The target was an immunity protein 35 domain-containing protein from Mycobacteriaceae.

Target sequence: MSVSQELKEWAELAGYSLTTDSIDNPADIFWNQGGEIRFFLREVADGWVNVTCSDRLQPEYFYFAGRTIEIVERFFFGWFGNTMRSNRGMPPLDTPISTEQLAAGYQVAPRQVNGVDRYVLIDPDGAIAAVASGGSISAASDLVPLSIYLHVPPTEIVRSFTNETGEPLFSVLD

Starting binder sequence: RRLPAVFRRRFPNPEQMLKILAHYRERYPAPFGGVEDFDDDELEDLVDFLKRRFRYDPETGEYVRRGFFR

A model of the two together, with the target as the first chain:
Amino acid sequence: MSVSQELKEWAELAGYSLTTDSIDNPADIFWNQGGEIRFFLREVADGWVNVTCSDRLQPEYFYFAGRTIEIVERFFFGWFGNTMRSNRGMPPLDTPISTEQLAAGYQVAPRQVNGVDRYVLIDPDGAIAAVASGGSISAASDLVPLSIYLHVPPTEIVRSFTNETGEPLFSVLD
Amino acid sequence: RRLPAVFRRRFPNPEQMLKILAHYRERYPAPFGGVEDFDDDELEDLVDFLKRRFRYDPETGEYVRRGFFR
């Protein structure tokens, strides 16, 4: 699986290193030097990418899935953007977390995924773009901003998280 | 009523976490405006939401954003 160089560099600004998969290690792993969080990215059927998390080397738990690597990367551009701002002492951004703030044509809906009740992001064509973990509040907090990220190039996400004000995509959360 | 008692049971620093929640309630009235009326499942979801975004730092006794490097 090929995580983009752009995301790798962005993650480094947030304090995360990428260890890429090999024959002996089938996952790409984002991990921080503090050892608190490891994200495991694995390509699965039909181009889907599963993300699991391990906190302090405890067993992996499902975190997120995207229909393509590009969708998963946009999730991480946002995740690392918030982390990078926090590391630099910048004000957090007022990113959308309510389903009332979904990008036009998107829906968040409950679905059974591999026998487990999950919340999913449905794109304007009616296809499932992503699967979140957690209940409706936690899932919306991941899926609503993703619906906005999916309409812009990664450079726009990077620009907004780098700007002190959060423009053009956001404003600061104070 | 239930909210402070739940937070005292679920968070090592419940006062700070209640202040964090108060900021979310002000900024995001949906879904957080109705938090006093949450049922048990919704309260568990709220606790999980907060734990996904914040971790307790036992050295300082304070919550920080998850993934934050000191």

All structures and outcomes were computed, not measured by experiment.

## Design 1

D45N+R52L seemed to hurt predicted binding severely, leaving no reliable pose. In the parent, the starting binder, D45 hydrogen-bonded to the target's G135–S138 backbone and S138 side chain, while R52 formed a salt bridge with target D142. Aspartate suits the exposed backbone NH groups where a helix begins, as one does here, so losing its charge was a plausible cause, though R52 also changed.

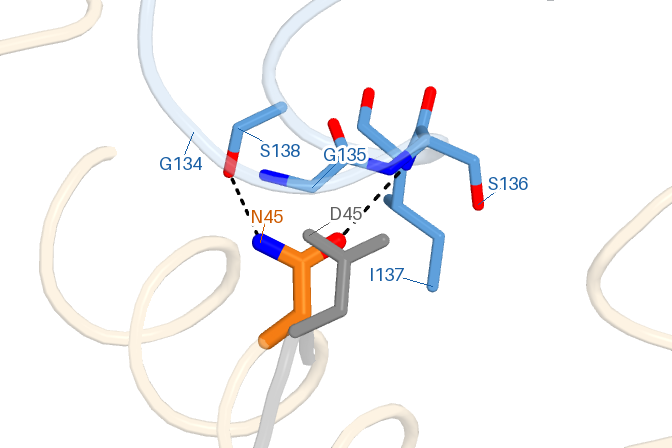
D45N beside target G134–S138, with the old side chain gray, the new one orange and target residues blue. In every panel, a dashed line is a polar contact in that particular model; the description keeps to bonds found in a majority of the models.

## Design 2

With R27K+D48S+G67A, predicted association was favored over the parent. K27 traded contact with target L173 for a salt bridge to D94, A67 settled against target N82 and P92, and S48 stayed peripheral. The pose shifted, and binder R70 took over from R66 at target I37, D55 and Y61. No edit could be credited alone, and all three were carried forward.

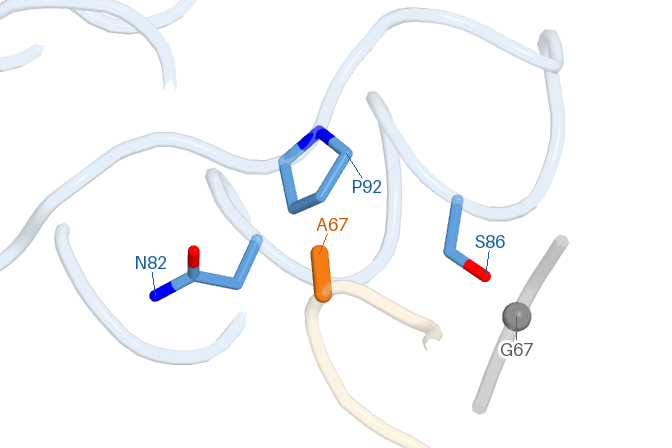
G67A near target N82, S86 and P92, with the old binder laid onto the new pose.

## Design 3

F38D+D45E+F49M left the predicted hold far looser than the parent's, with no dependable placement. Binder F38 and F49 had both rested against target I137. Putting a charge beside that hydrophobic residue was probably costly, and glutamate at 45 may have been too long despite keeping the charge.

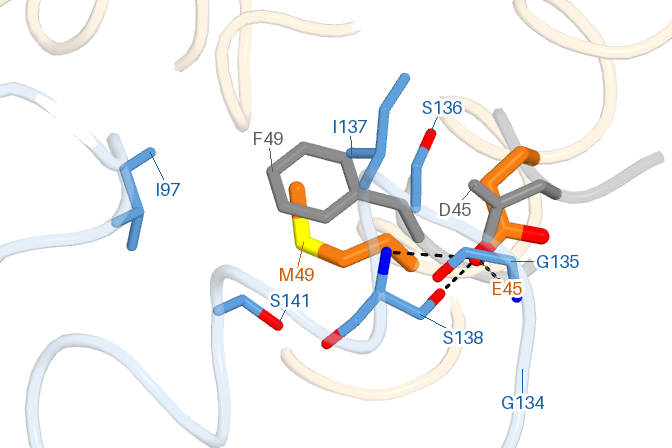
D45E and F49M near target I97, G134–S138 and S141.

## Design 4

D45Y+F68P sharply reduced predicted engagement relative to the parent, and the pose became uncertain. Tyrosine could hardly reproduce the compact hydrogen-bond network of D45, while proline removed the binder ring that had lain against target W79 and N82.

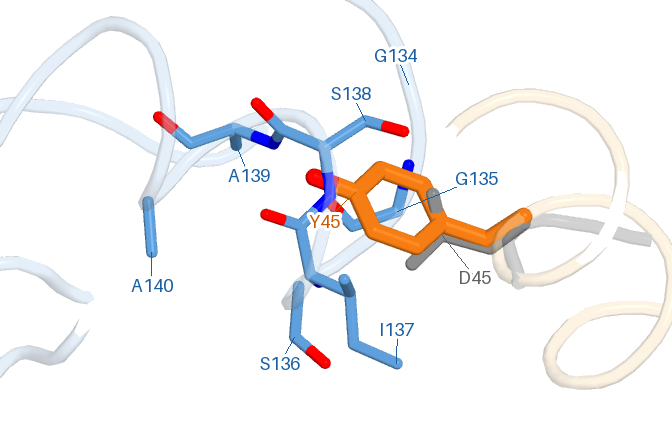
D45Y near target G134–A140, with the variant laid onto the parent's pose.

## Design 5

D45F+F49E+F68T appeared very harmful to predicted binding, yielding no convincing complex. The edits inverted the chemistry of one binder helix: a nonpolar ring replaced the hydrogen-bonding D45, and a charge replaced the ring that had covered target I97 and I137.

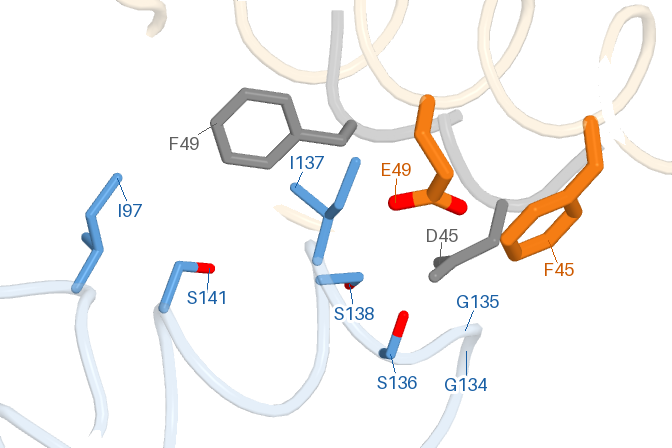
D45F and F49E near target I97, G134–S138 and S141.

## Design 6

For Y28V+D45H, predicted association was strongly disfavored against the parent, and docking was unreliable. Binder Y28 had hydrogen-bonded to target D94 and leaned on I97 and S98. Valine lacked its reach and hydroxyl, and histidine lacked the negative charge of D45.

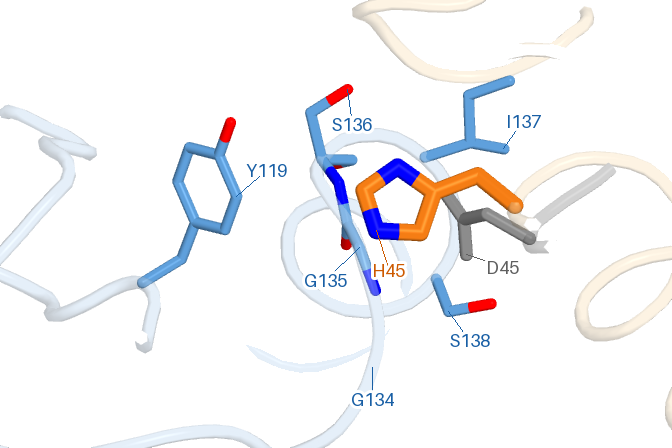
D45H near target Y119 and G134–S138, with the variant laid onto the parent's pose.

## Design 7

D45P+F49L+R70N greatly loosened the modelled hold, and no clear pose emerged. Proline removed the carboxylate and probably strained the binder's helix. Asparagine could not replace the salt bridge from R70 to target D55, and these losses obscured whether leucine was tolerable at 49.

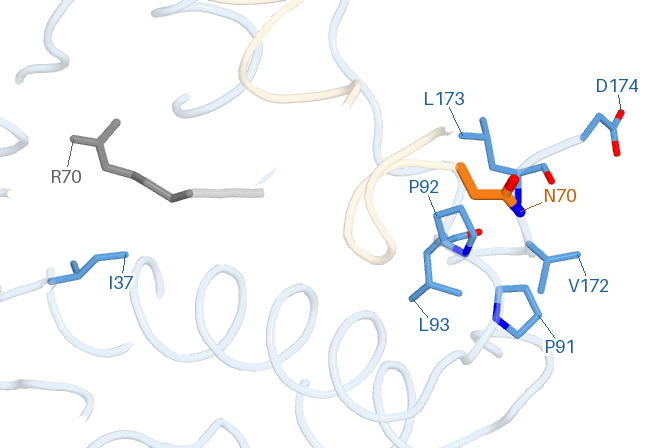
R70N near target I37, P91–L93 and V172–D174, with the variant laid onto the parent's pose.

## Design 8

Under L46R+R70T, predicted engagement fell far below the parent's, without a trustworthy pose even though D45 remained. Binder L46 had contacted target I137, so arginine likely brought a charge into a hydrophobic patch. Threonine also gave up the charge R70 had offered target D55.

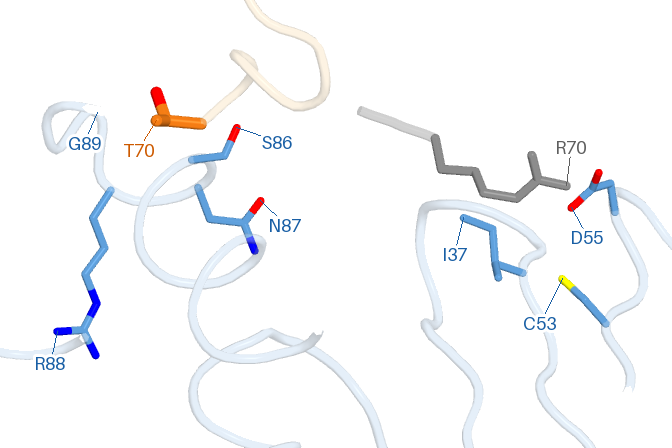
R70T near target I37, D55 and S86–G89, with the variant laid onto the parent's pose.

## Design 9

R52K+R70A seemed to weaken predicted binding greatly. Binder R52 had engaged target Y63 and D142, but lysine only grazed them, suggesting that charge alone could not replace arginine's reach and branched hydrogen-bonding group. A70 made no lasting contact, so both salt bridges were lost together.

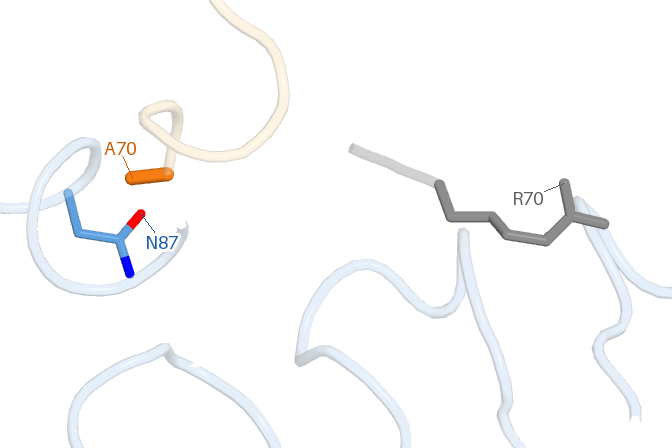
R70A near target N87, with the old binder laid onto the new pose.

## Design 10

With R52K+A67K, computed association was much less favorable than the parent's. K67 exchanged target N82 and P92 for G89 and a hydrogen bond from its backbone to S86. K52 lost steady contact, binder D45 let go of the target's G135 backbone, and binder F49 left S141. R52 may therefore have helped seat the helix they shared.

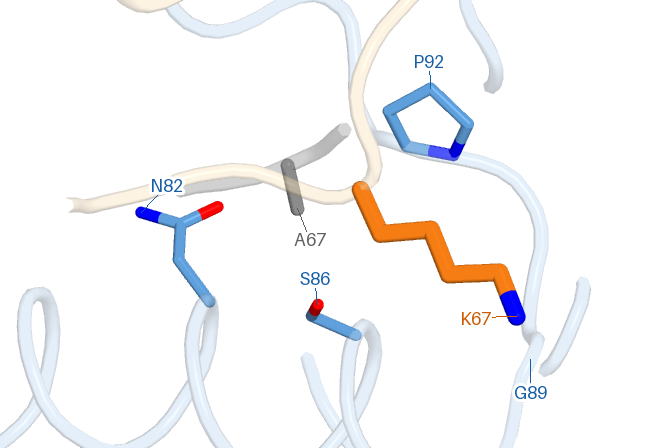
A67K near target N82, S86, G89 and P92.

## Design 11

R52A+R70Y left the predicted grip much weaker than the parent's. Alanine made no stable contact, and tyrosine merely brushed target Y63 and W79. Neither could pair with the target's acidic D142 or D55, and a new contact from binder Y28 to target Q101 evidently did not compensate.

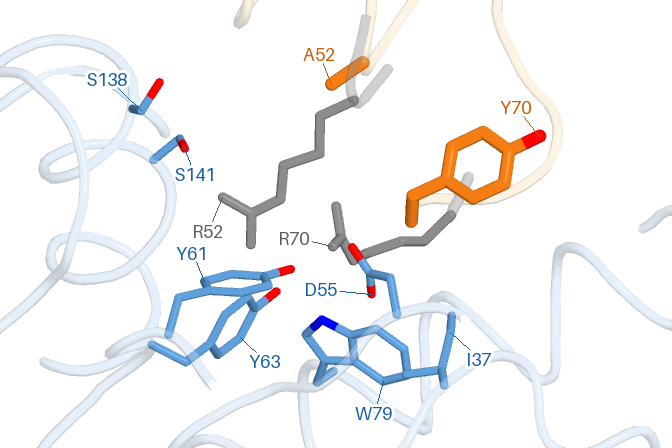
R70Y and R52A near target I37, D55, Y61, Y63 and W79.

## Design 12

Y28E+A30Y+R52G cut predicted engagement steeply, leaving the binder's position unresolved. Glutamate risked repelling target D94, which Y28 had hydrogen-bonded, and tyrosine added bulk near target S98 and E100. Glycine erased the R52 contacts and may have destabilized the binder's helix.

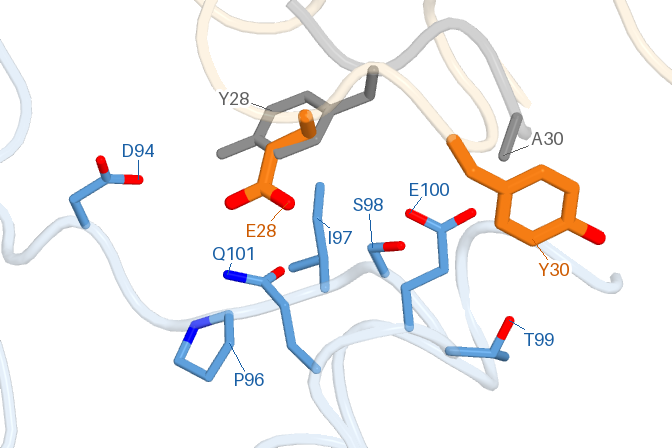
Y28E and A30Y near target D94 and P96–Q101.

## Design 13

D45S+F49Q looked highly damaging to predicted binding, with no credible pose. Serine can cap a helix but was probably unable to span the four target residues D45 had bound. Glutamine put a polar group where F49 had met target I97 and I137.

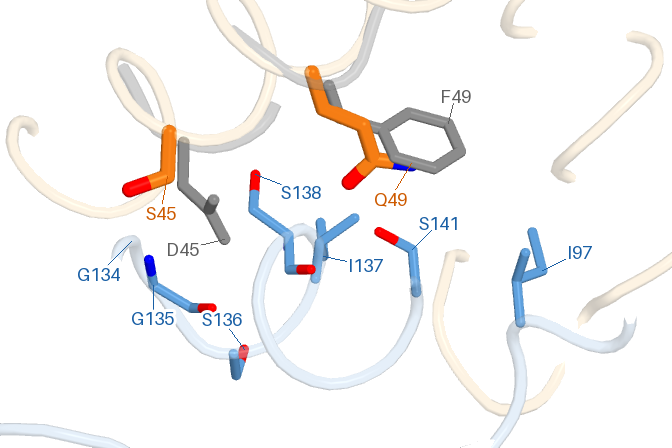
D45S and F49Q near target I97, G134–S138 and S141, with the variant laid onto the parent's pose.

## Design 14

For D45Y+R66Y, predicted association was heavily disfavored, and the complex was poorly defined. In the parent, R66 only skimmed target S86 and P92, which made the loss of the binder's D45 network the likelier cause.

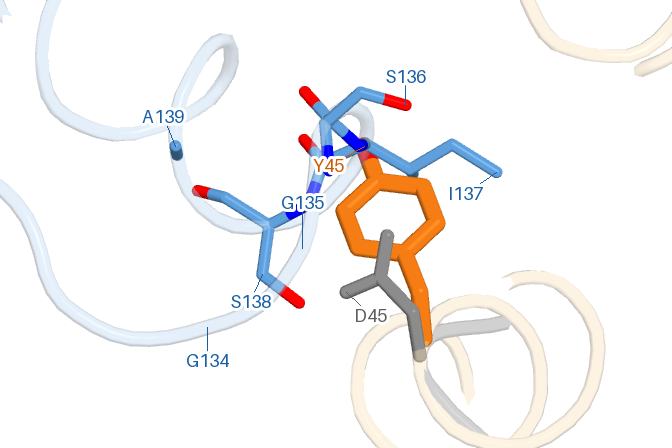
D45Y near target G134–A139, with the variant laid onto the parent's pose.

## Design 15

D45E+L46F+R52K made the modelled hold far looser than the parent's, with no settled pose. Each edit preserved charge or hydrophobicity but altered shape, at binder positions facing target G135–S138, I137 and D142, respectively. This helix apparently needed a close geometric fit as well as suitable chemistry.

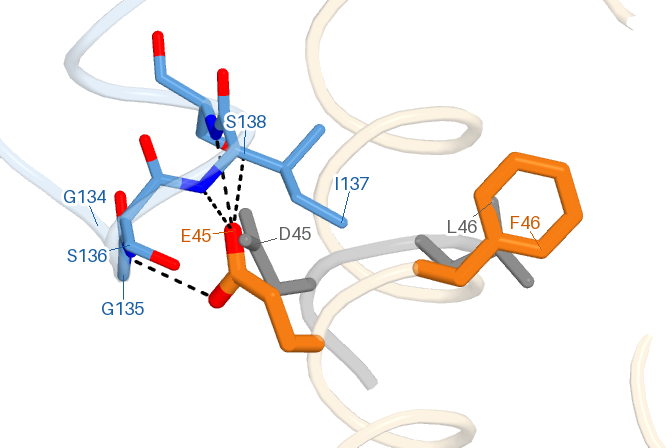
D45E and L46F near target G134–S138.

## Design 16

A30G+P31M improved predicted engagement over the parent. Binder position 30 went from slight contact to no steady contact, while M31 lay against target I97, S98 and I137, a patch proline had only skirted. The longer, flexible hydrophobic side chain probably explained the gain, which came even though binder R70 lost its bonds to target D55 and Y61. Both edits were carried forward.

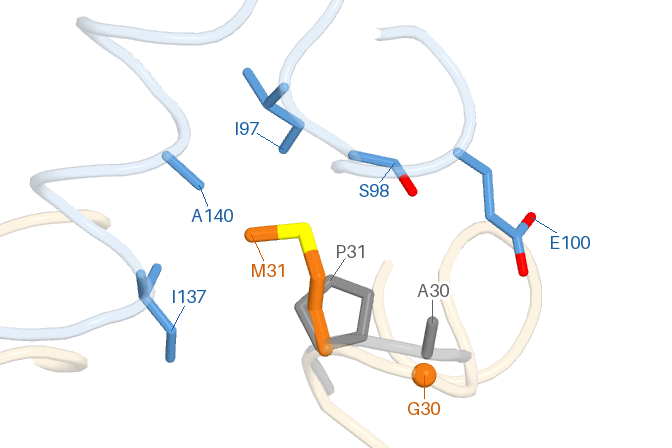
P31M and A30G near target I97, S98, E100 and I137.

## Design 17

F68Y+R70Q seemed to matter little for predicted binding, and the parent was retained. Y68 kept the contact with target T83 and added N82, including a hydrogen bond between backbones. Q70 made only glancing contacts, but R70 had already disengaged in this parent, so there was presumably little to lose.

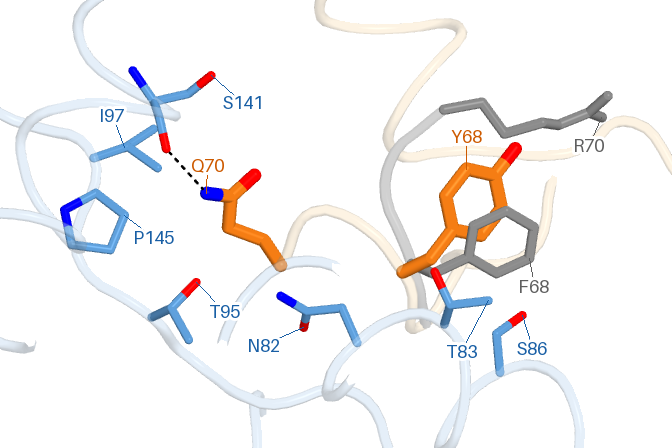
F68Y and R70Q near target N82, T83, S86, T95 and I97.

## Design 18

With A67L+F68N, predicted association was favored over the parent. L67 rested on target N82, and its backbone hydrogen-bonded to S86. Where F68 had simply touched target T83, N68 hydrogen-bonded to it and to the W79 backbone, suggesting that a small amide suited this partly polar helix face. Binder R66 also bonded to the target's S86 backbone, and R70 regained its salt bridge with target D55. Both edits were kept, their separate shares unknown.

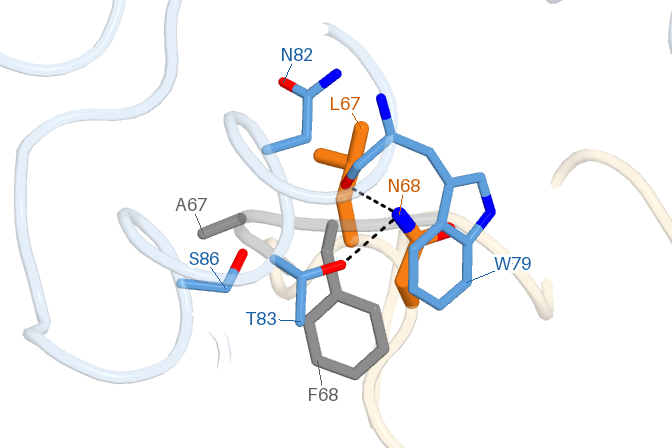
F68N and A67L near target W79, N82, T83 and S86, with the old binder laid onto the new pose.

## The resulting binder

Design 18 was the best overall, with a confidently modelled interface and far better predicted binding than the start. It carried R27K+A30G+P31M+D48S+G67L+F68N.

Final sequence: RRLPAVFRRRFPNPEQMLKILAHYREKYPGMFGGVEDFDDDELEDLVSFLKRRFRYDPETGEYVRRLNFR

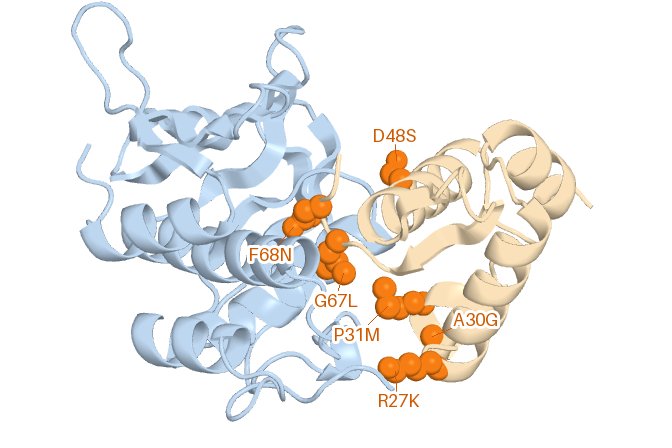
The final complex, with the target pale blue, the binder pale orange and side chains differing from the start as orange spheres.

## What the predictions favored

The predictions favored aspartate at binder position 45, capping the target helix at G135–S138. Every design that replaced it lost a reliable pose, although none changed it alone. Beside it, they favored hydrophobic cover for target I97 and I137, supplied by binder Y24, Y28, M31, F32, F38 and F49.

Around this core, the better designs paired positive residues with target acids: K27 with D94, R52 with D142 and, less consistently, R70 with D55. Near the binder's C-terminus, the models preferred leucine at 67 together with asparagine at 68, combining packing and hydrogen bonds along target W79–S86.

The changes to avoid, judging from combined edits, were any replacement of binder D45 or R52, even by glutamate or lysine respectively, charged or polar side chains at 38, 46 and 49, and loss of the tyrosine at 28.